# Nanobody substitutions at the interface with a Pseudomonas DUF4242 protein

The target is a DUF4242 domain-containing protein from Pseudomonas.

Target sequence: MKRYVIERHIPRAGQMNQAELAVAARHSHQVLKGLGGDIQWLHSYVTDDKLFCIYLAESPELIRRHAQISGFPADRITEVCNVLDAGHAAC

Starting nanobody, numbered sequentially: QVQLQESGGGLVEAGGSLRLSCLGSGLTSDINTMGWFRQAPGKEREFVASILSILSITNYADSVKGRFTISRDNAKNTVYLQMSSLKPEDTAVYYCAGIHLTGEYVWGQGTQVTVSS

This is the structural model for those sequences.
Amino acid sequence: MKRYVIERHIPRAGQMNQAELAVAARHSHQVLKGLGGDIQWLHSYVTDDKLFCIYLAESPELIRRHAQISGFPADRITEVCNVLDAGHAAC
Amino acid sequence: QVQLQESGGGLVEAGGSLRLSCLGSGLTSDINTMGWFRQAPGKEREFVASILSILSITNYADSVKGRFTISRDNAKNTVYLQMSSLKPEDTAVYYCAGIHLTGEYVWGQGTQVTVSS
């Protein structure tokens, strides 16, 4: 599987409280269960009006299908080539 | 059995407005996303707008952003599409859809929208 960043424009996303975030997460999880093991949600960054969702998937088409079924927008899907973190500096 | 019935289509001049309604019956908890699609003669059915009711999250095709607004009245089991600044290229049969968690679509019969120049 490859790693993807999905950008989702959701006005006032940063104003969602913990209960609303839980509803969003449960809904996404239910849709993912129906799609099978070729797509996996890792986590999402929630900003003022945009989400950055991190997925593993066999193809971007599966990510688009998840968006179609769930009703979450998928405005841009970008394949991740590498993850750079502080561990890279510890050499 | 889920059934969807559209209404509100018609003939309107360019720049005008219409409001489409979709009355749902038999909706289950497995259908959380409702939407509108359209099909012009000789073209494939295309996405217009959707609403995820439980969070009121909306999504729009680029061609209708800023002109169309989707909304839902849960008490009436009705989804609306408010169309404004209509263009001749918006001419199509508009279909209401319910999207099952499995990815299956439930379709209405369609309503004709014709925008004259």

Every structure and every effect on binding described here is computed rather than measured.

## CDR1 and CDR3 against the target helices

The first step, N32H+G103R, likely makes the nanobody a looser binder. In CDR1, histidine rests on target H27 as asparagine did, while in CDR3, arginine finds no stable partner where glycine grazed target R65 and I69. New contacts appear elsewhere, so the interface does not explain the decline. The starting design remains the parent, the best design so far and the basis of the next step.

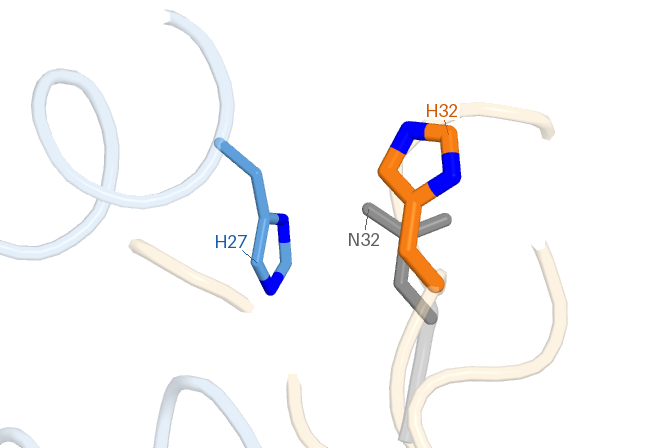
N32H beside target H27, with the old side chain gray, the new one orange and target residues blue. Here and below, any dashes link polar atoms that lie close in one sampled model; only those that persist from model to model count as bonds in the text.

Variant L101G+G103P shows a large predicted loss in affinity. Both original CDR3 residues only brush the target helices, and the variant cannot be placed reliably. Glycine frees a backbone and proline constrains it, so the loop's shape may be disturbed.

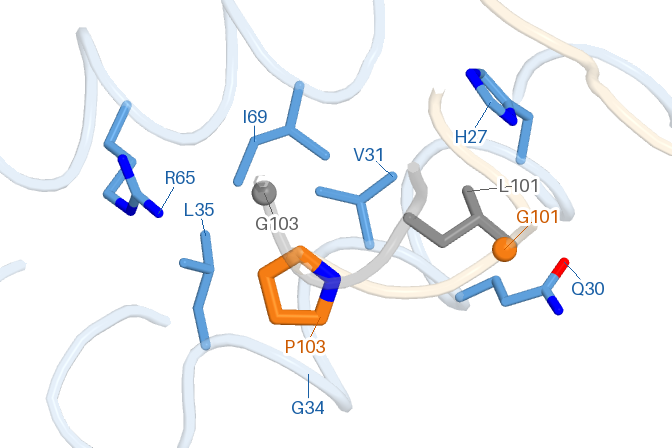
L101G+G103P near target H27, Q30, V31, R65 and I69.

As a result of T33V, modelled affinity is gained, and the variant becomes the parent. This CDR1 threonine hydrogen-bonds to the backbone of target S70, whereas valine nestles against S70 and G71. Since the two side chains are similar in size, the site seems to favor compact nonpolar packing over that bond.

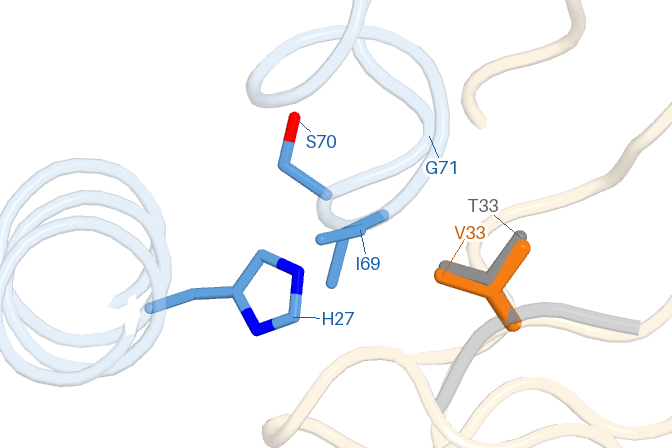
T33V with target H27, I69, S70 and G71.

With L101F+G103L, predicted binding moves downward. Binder L101 packs against target Q30, which phenylalanine only skims, while the new L103 makes fuller contact with target I69 than glycine did. Added hydrophobic bulk in CDR3 apparently does not suffice, and the parent is kept.

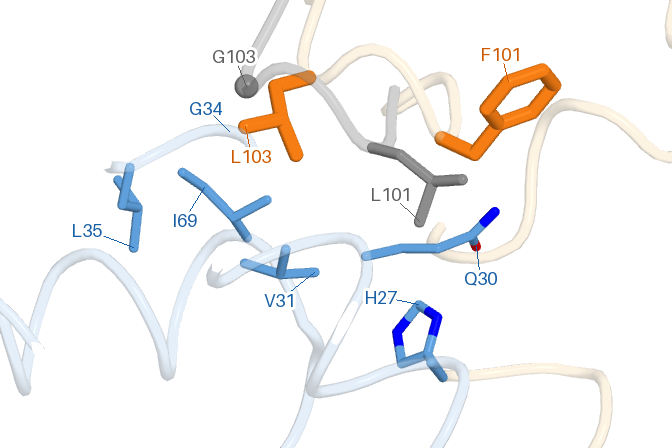
L101F+G103L near target Q30, V31 and I69.

The S50Y+L101F form is expected to grip the target far less tightly. In the parent, S50 of CDR2 just reaches target G71 and L101 leans on target Q30, but no dependable binding arrangement emerges for the variant. Tyrosine may overfill the serine's space, although its effect is not isolated.

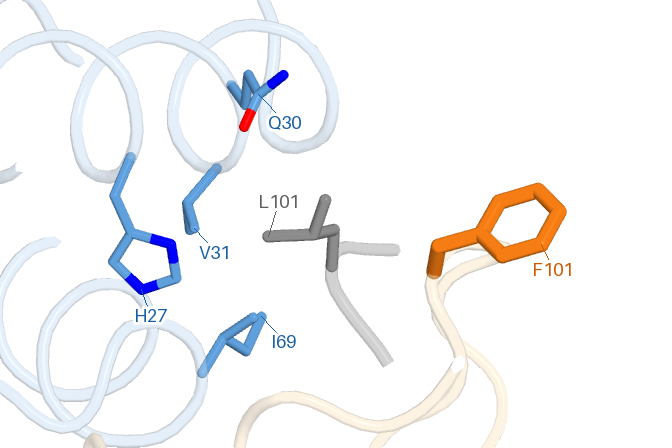
L101F, laid onto the parent's pose, with target H27, Q30, V31 and I69.

## CDR2 and the neighboring loops

L52F+T58L likely yields a tighter binder, and both CDR2 substitutions are carried forward. Phenylalanine keeps leucine's contacts with target H27 and F72 and extends to V23, although binder I54 loses touch with H27. Binder position 58 only grazes target P73 before and after. An aromatic ring plausibly suits this ring-lined patch, but either substitution could contribute.

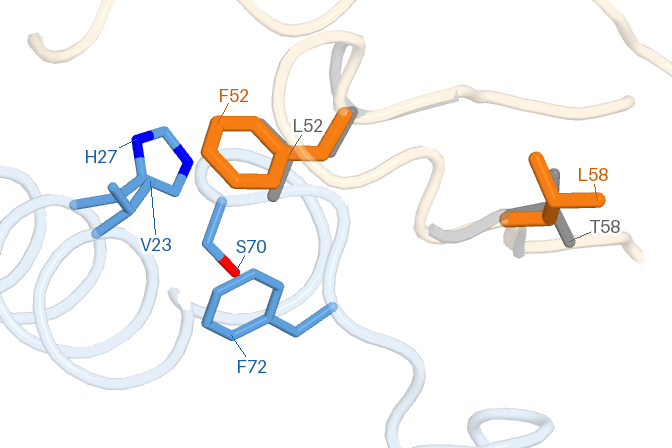
L52F+T58L with target V23, H27, S70 and F72.

Variant V33Q+G103V suffers a large computed loss in affinity and has no trustworthy placement. Glutamine brings a longer, polar chain to the spot where valine fits against target S70 and G71, while V103 adds branching near target R65 and I69. Either could disrupt the fit.

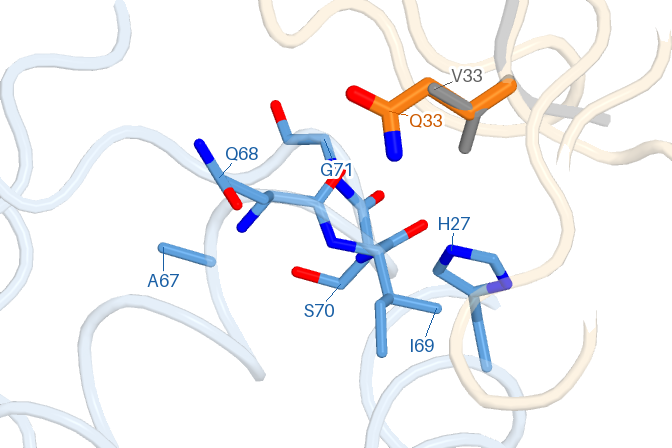
V33Q, laid onto the parent's pose, with target H27 and A67 to G71.

Through I54F+L55R in CDR2, predicted affinity is essentially neither gained nor lost, and the parent stands. Binder F54 expands on isoleucine's contact with target V23 to cover M16, E20 and A24, taking over the surface that L55 occupied. Binder R55 meets target M16, forms a salt bridge with E20 and hydrogen-bonds to the R12 backbone. The nearby positive charge of R12, together with packing lost at binder V33 and F52, may offset these additions.

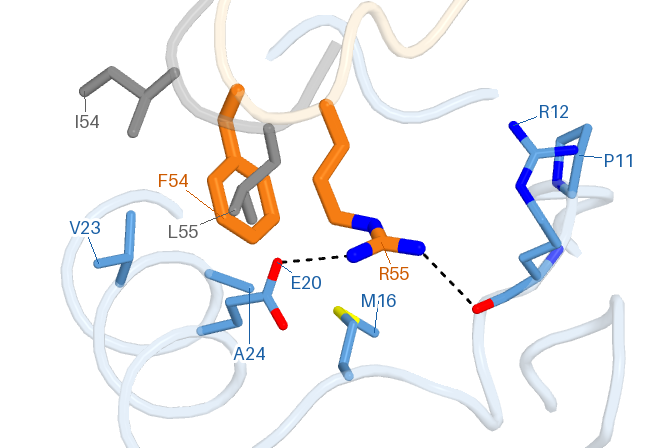
I54F+L55R among target R12, M16, E20, V23 and A24.

For F52N+T102Q, the direction of modelled binding is downward. Asparagine exchanges the ring's packing against target V23, H27 and F72 for hydrogen bonds to H27 and the S70 backbone. In CDR3, Q102 gives up a faint contact with target R65. Polar bonds may be a poor replacement for buried nonpolar surface here, though the paired change leaves this uncertain.

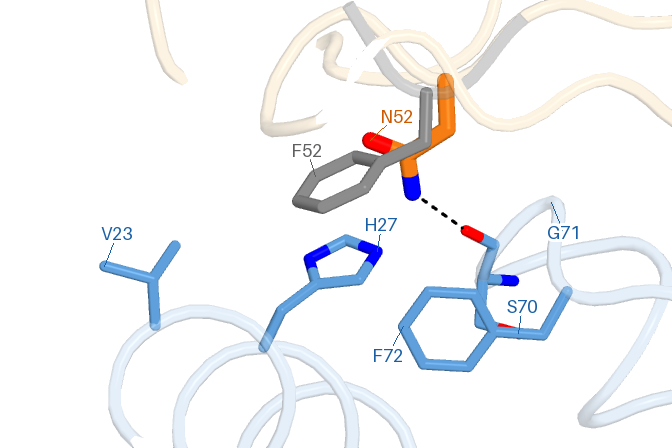
F52N with target V23, H27, S70 and F72.

## CDR3 at target Q30 and V31

The L101F form is predicted to hold the target less tightly. Phenylalanine retains leucine's contact with target Q30 and adds V31, so the contacts alone do not account for the result. Tested by itself, the ring is unfavorable, perhaps because its bulk strains the loop's fit.

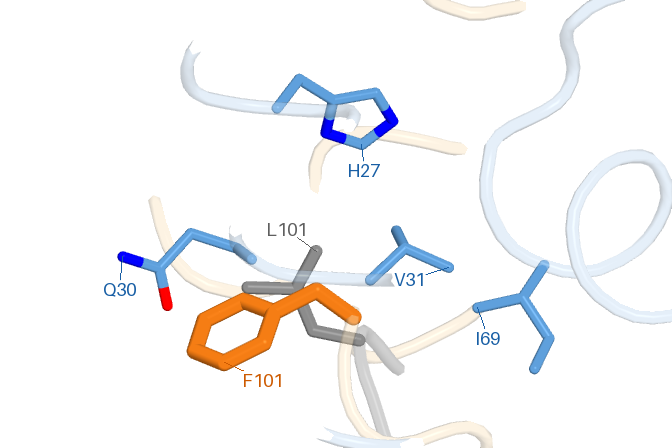
L101F with target H27, Q30, V31 and I69.

H100R+L101T likely makes a tighter binder, and this pair enters the parent. Arginine, like histidine, only brushes target I69, while threonine contacts both Q30 and V31 where leucine engaged Q30. Phenylalanine reaches the same residues without benefit, which suggests that a small, partly polar side chain fits better, although R100 may share the credit.

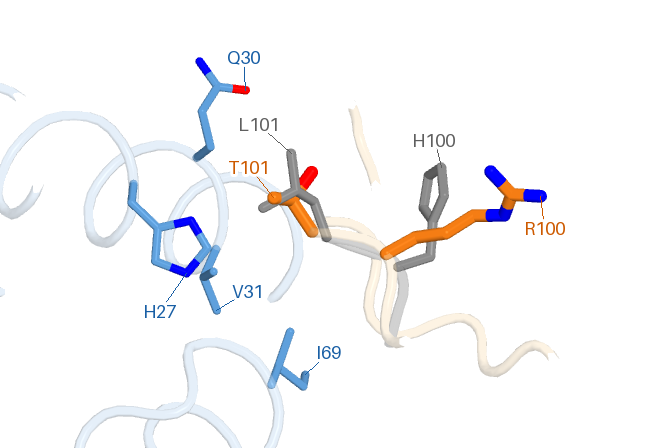
H100R+L101T with target H27, Q30, V31 and I69.

## The surface around target S70, G71 and F72

Variant V33Y shows a large loss in computed affinity. The binder adopts a different pose, in which tyrosine lies against target I10 and P11 and hydrogen-bonds to the P11 backbone. Valine's place against S70 and G71 is probably too confined for a ring.

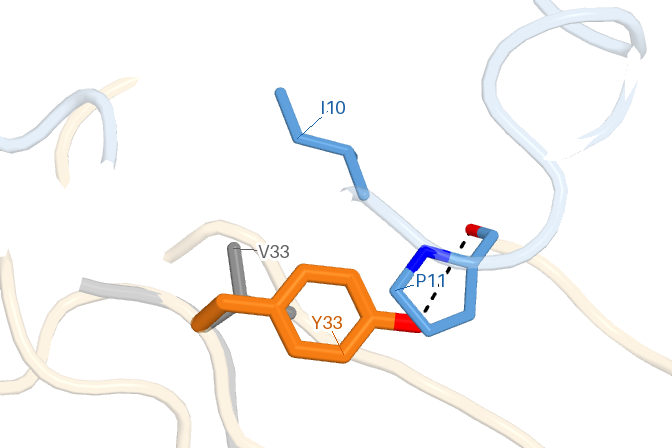
V33Y with target I10 and P11, the old binder laid onto the new pose.

As a result of F52M+G103A, predicted affinity is lost. Methionine keeps target H27 and F72 but no longer reaches V23. Alanine settles on target I69, and binder N32 gains a hydrogen bond to H27, yet these do not compensate. Either the missing ring or the loss of glycine's flexibility could be responsible.

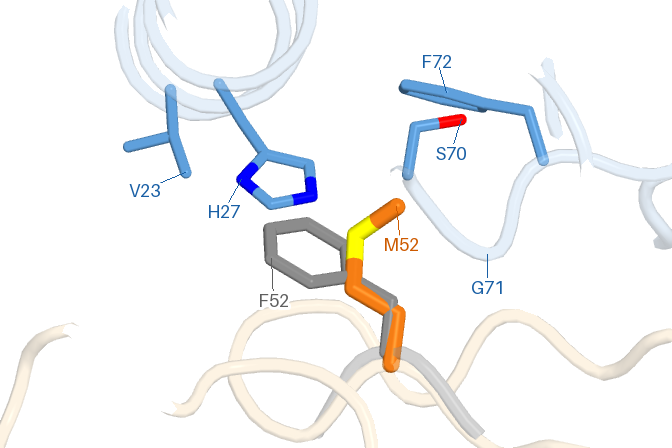
F52M with target V23, H27, S70 and F72.

S50Q+F52Y sends expected binding sharply downward, leaving no reliable model of the complex. Glutamine enlarges a serine lying next to target G71, and tyrosine adds a hydroxyl to the ring seated on V23, H27 and F72. Crowding is a plausible cause, as with the earlier enlargement of binder S50.

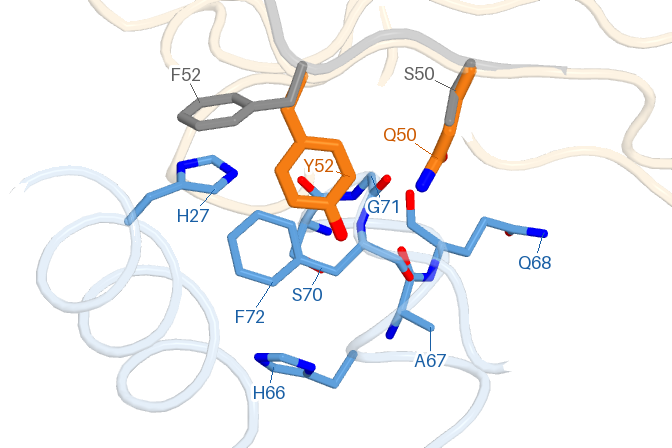
S50Q+F52Y, laid onto the parent's pose, near target H27, S70, G71 and F72.

The V33F+L58Y form is modelled to grip far less tightly, and its position on the target is unresolved. Binder L58 is peripheral, skimming target G71 and P73, whereas V33 sits directly on S70 and G71. Given the result for V33Y, the ring at position 33 is the likelier cause.

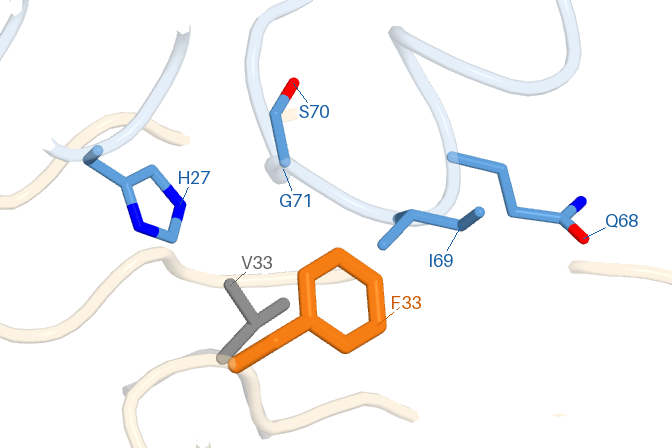
V33F, laid onto the parent's pose, with target H27 and Q68 to G71.

## Packing contacts of CDR2 and CDR3

L55I likely makes a much looser binder than the parent. Leucine spans target E20, V23 and A24 on one helix face, whereas isoleucine misses V23, and framework F37 of the binder also parts from target Q68. Because the two residues are isomers, the result points to shape, with branching next to the backbone apparently fitting poorly.

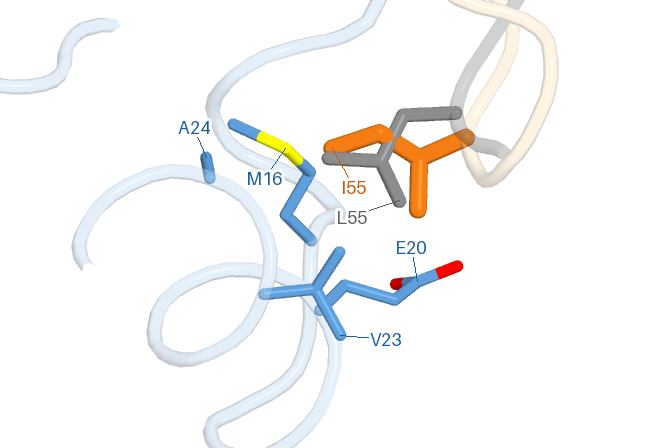
L55I with target M16, E20, V23 and A24.

Variant F52L+T101L, which restores two starting residues, gives a predicted loss in affinity. Binder position 52 relinquishes target V23, and position 101 relinquishes V31. Since binder L58 and R100 remain in place, at least one of F52 and T101 appears to matter in its own right.

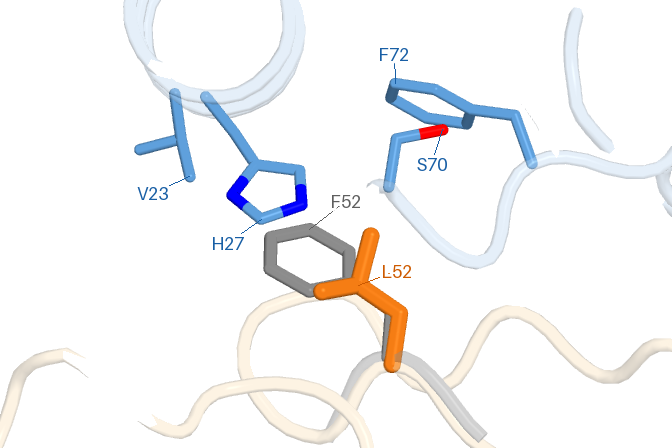
F52L with target V23, H27, S70 and F72.

With I99S in CDR3, much of the computed affinity is lost. Isoleucine packs against target I69, whereas serine hydrogen-bonds to its backbone, and binder V33 also loses target G71. The hydrophobic pairing may therefore both anchor CDR3 and help seat CDR1.

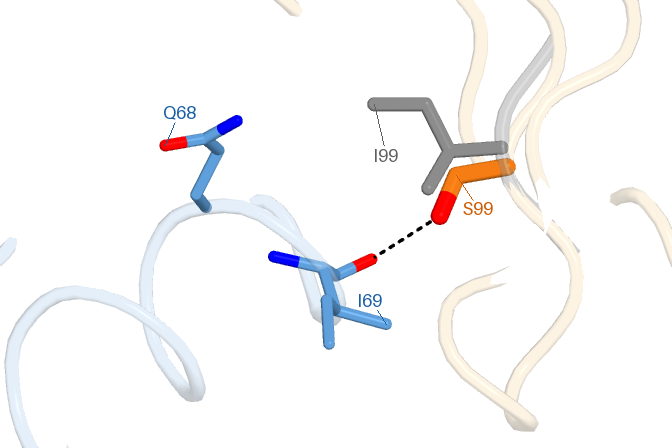
I99S with target Q68 and I69.

Under L55Y, predicted binding falls steeply, and no credible docking emerges. The rigid ring may not fit where leucine lies along target E20, V23 and A24. Flexible arginine is tolerated there alongside I54F, which again implicates shape more than hydrophobicity alone.

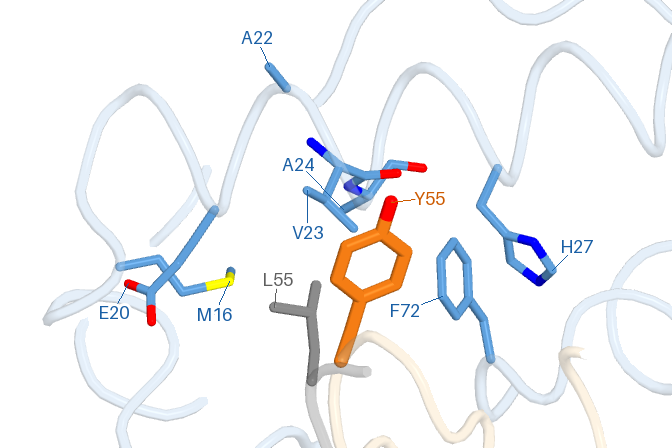
L55Y, laid onto the parent's pose, near target M16, E20, V23 and A24.

## The interface as a whole

The best design carries T33V+L52F+T58L+H100R+L101T. Its interface is modelled with confidence, and it is predicted to bind far better than the starting nanobody.

Final sequence: QVQLQESGGGLVEAGGSLRLSCLGSGLTSDINVMGWFRQAPGKEREFVASIFSILSILNYADSVKGRFTISRDNAKNTVYLQMSSLKPEDTAVYYCAGIRTTGEYVWGQGTQVTVSS

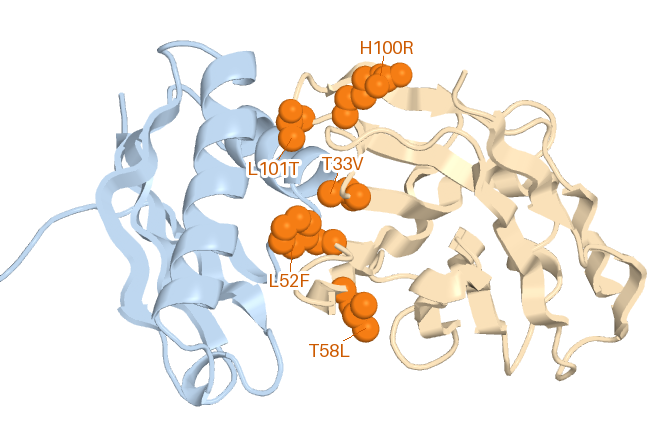
The final complex, with the target pale blue, the binder pale orange and side chains that differ from the start as orange spheres.

The predictions favor closely fitted, mostly nonpolar packing. The clearest evidence supports a compact valine at binder position 33 against target S70 and G71, leucine at 55 along E20, V23 and A24, and isoleucine at 99 against I69. Paired substitutions also support phenylalanine at 52, across target V23, H27 and F72, and a small threonine at 101 beside Q30 and V31.

Several untested binder residues complete the interface. I57 meets target I10 and F72, N59 meets target P73, F37 and Y105 engage target Q68, and K65 forms a salt bridge with target D75.

The predictions disfavor aromatic rings at binder positions 33, 55 and 101, isoleucine at 55, and exchanging packing for hydrogen bonds at 99 and probably 52. Every variant that enlarges binder S50 or replaces G103 also fares worse, although always alongside another substitution, so keeping both is the cautious choice.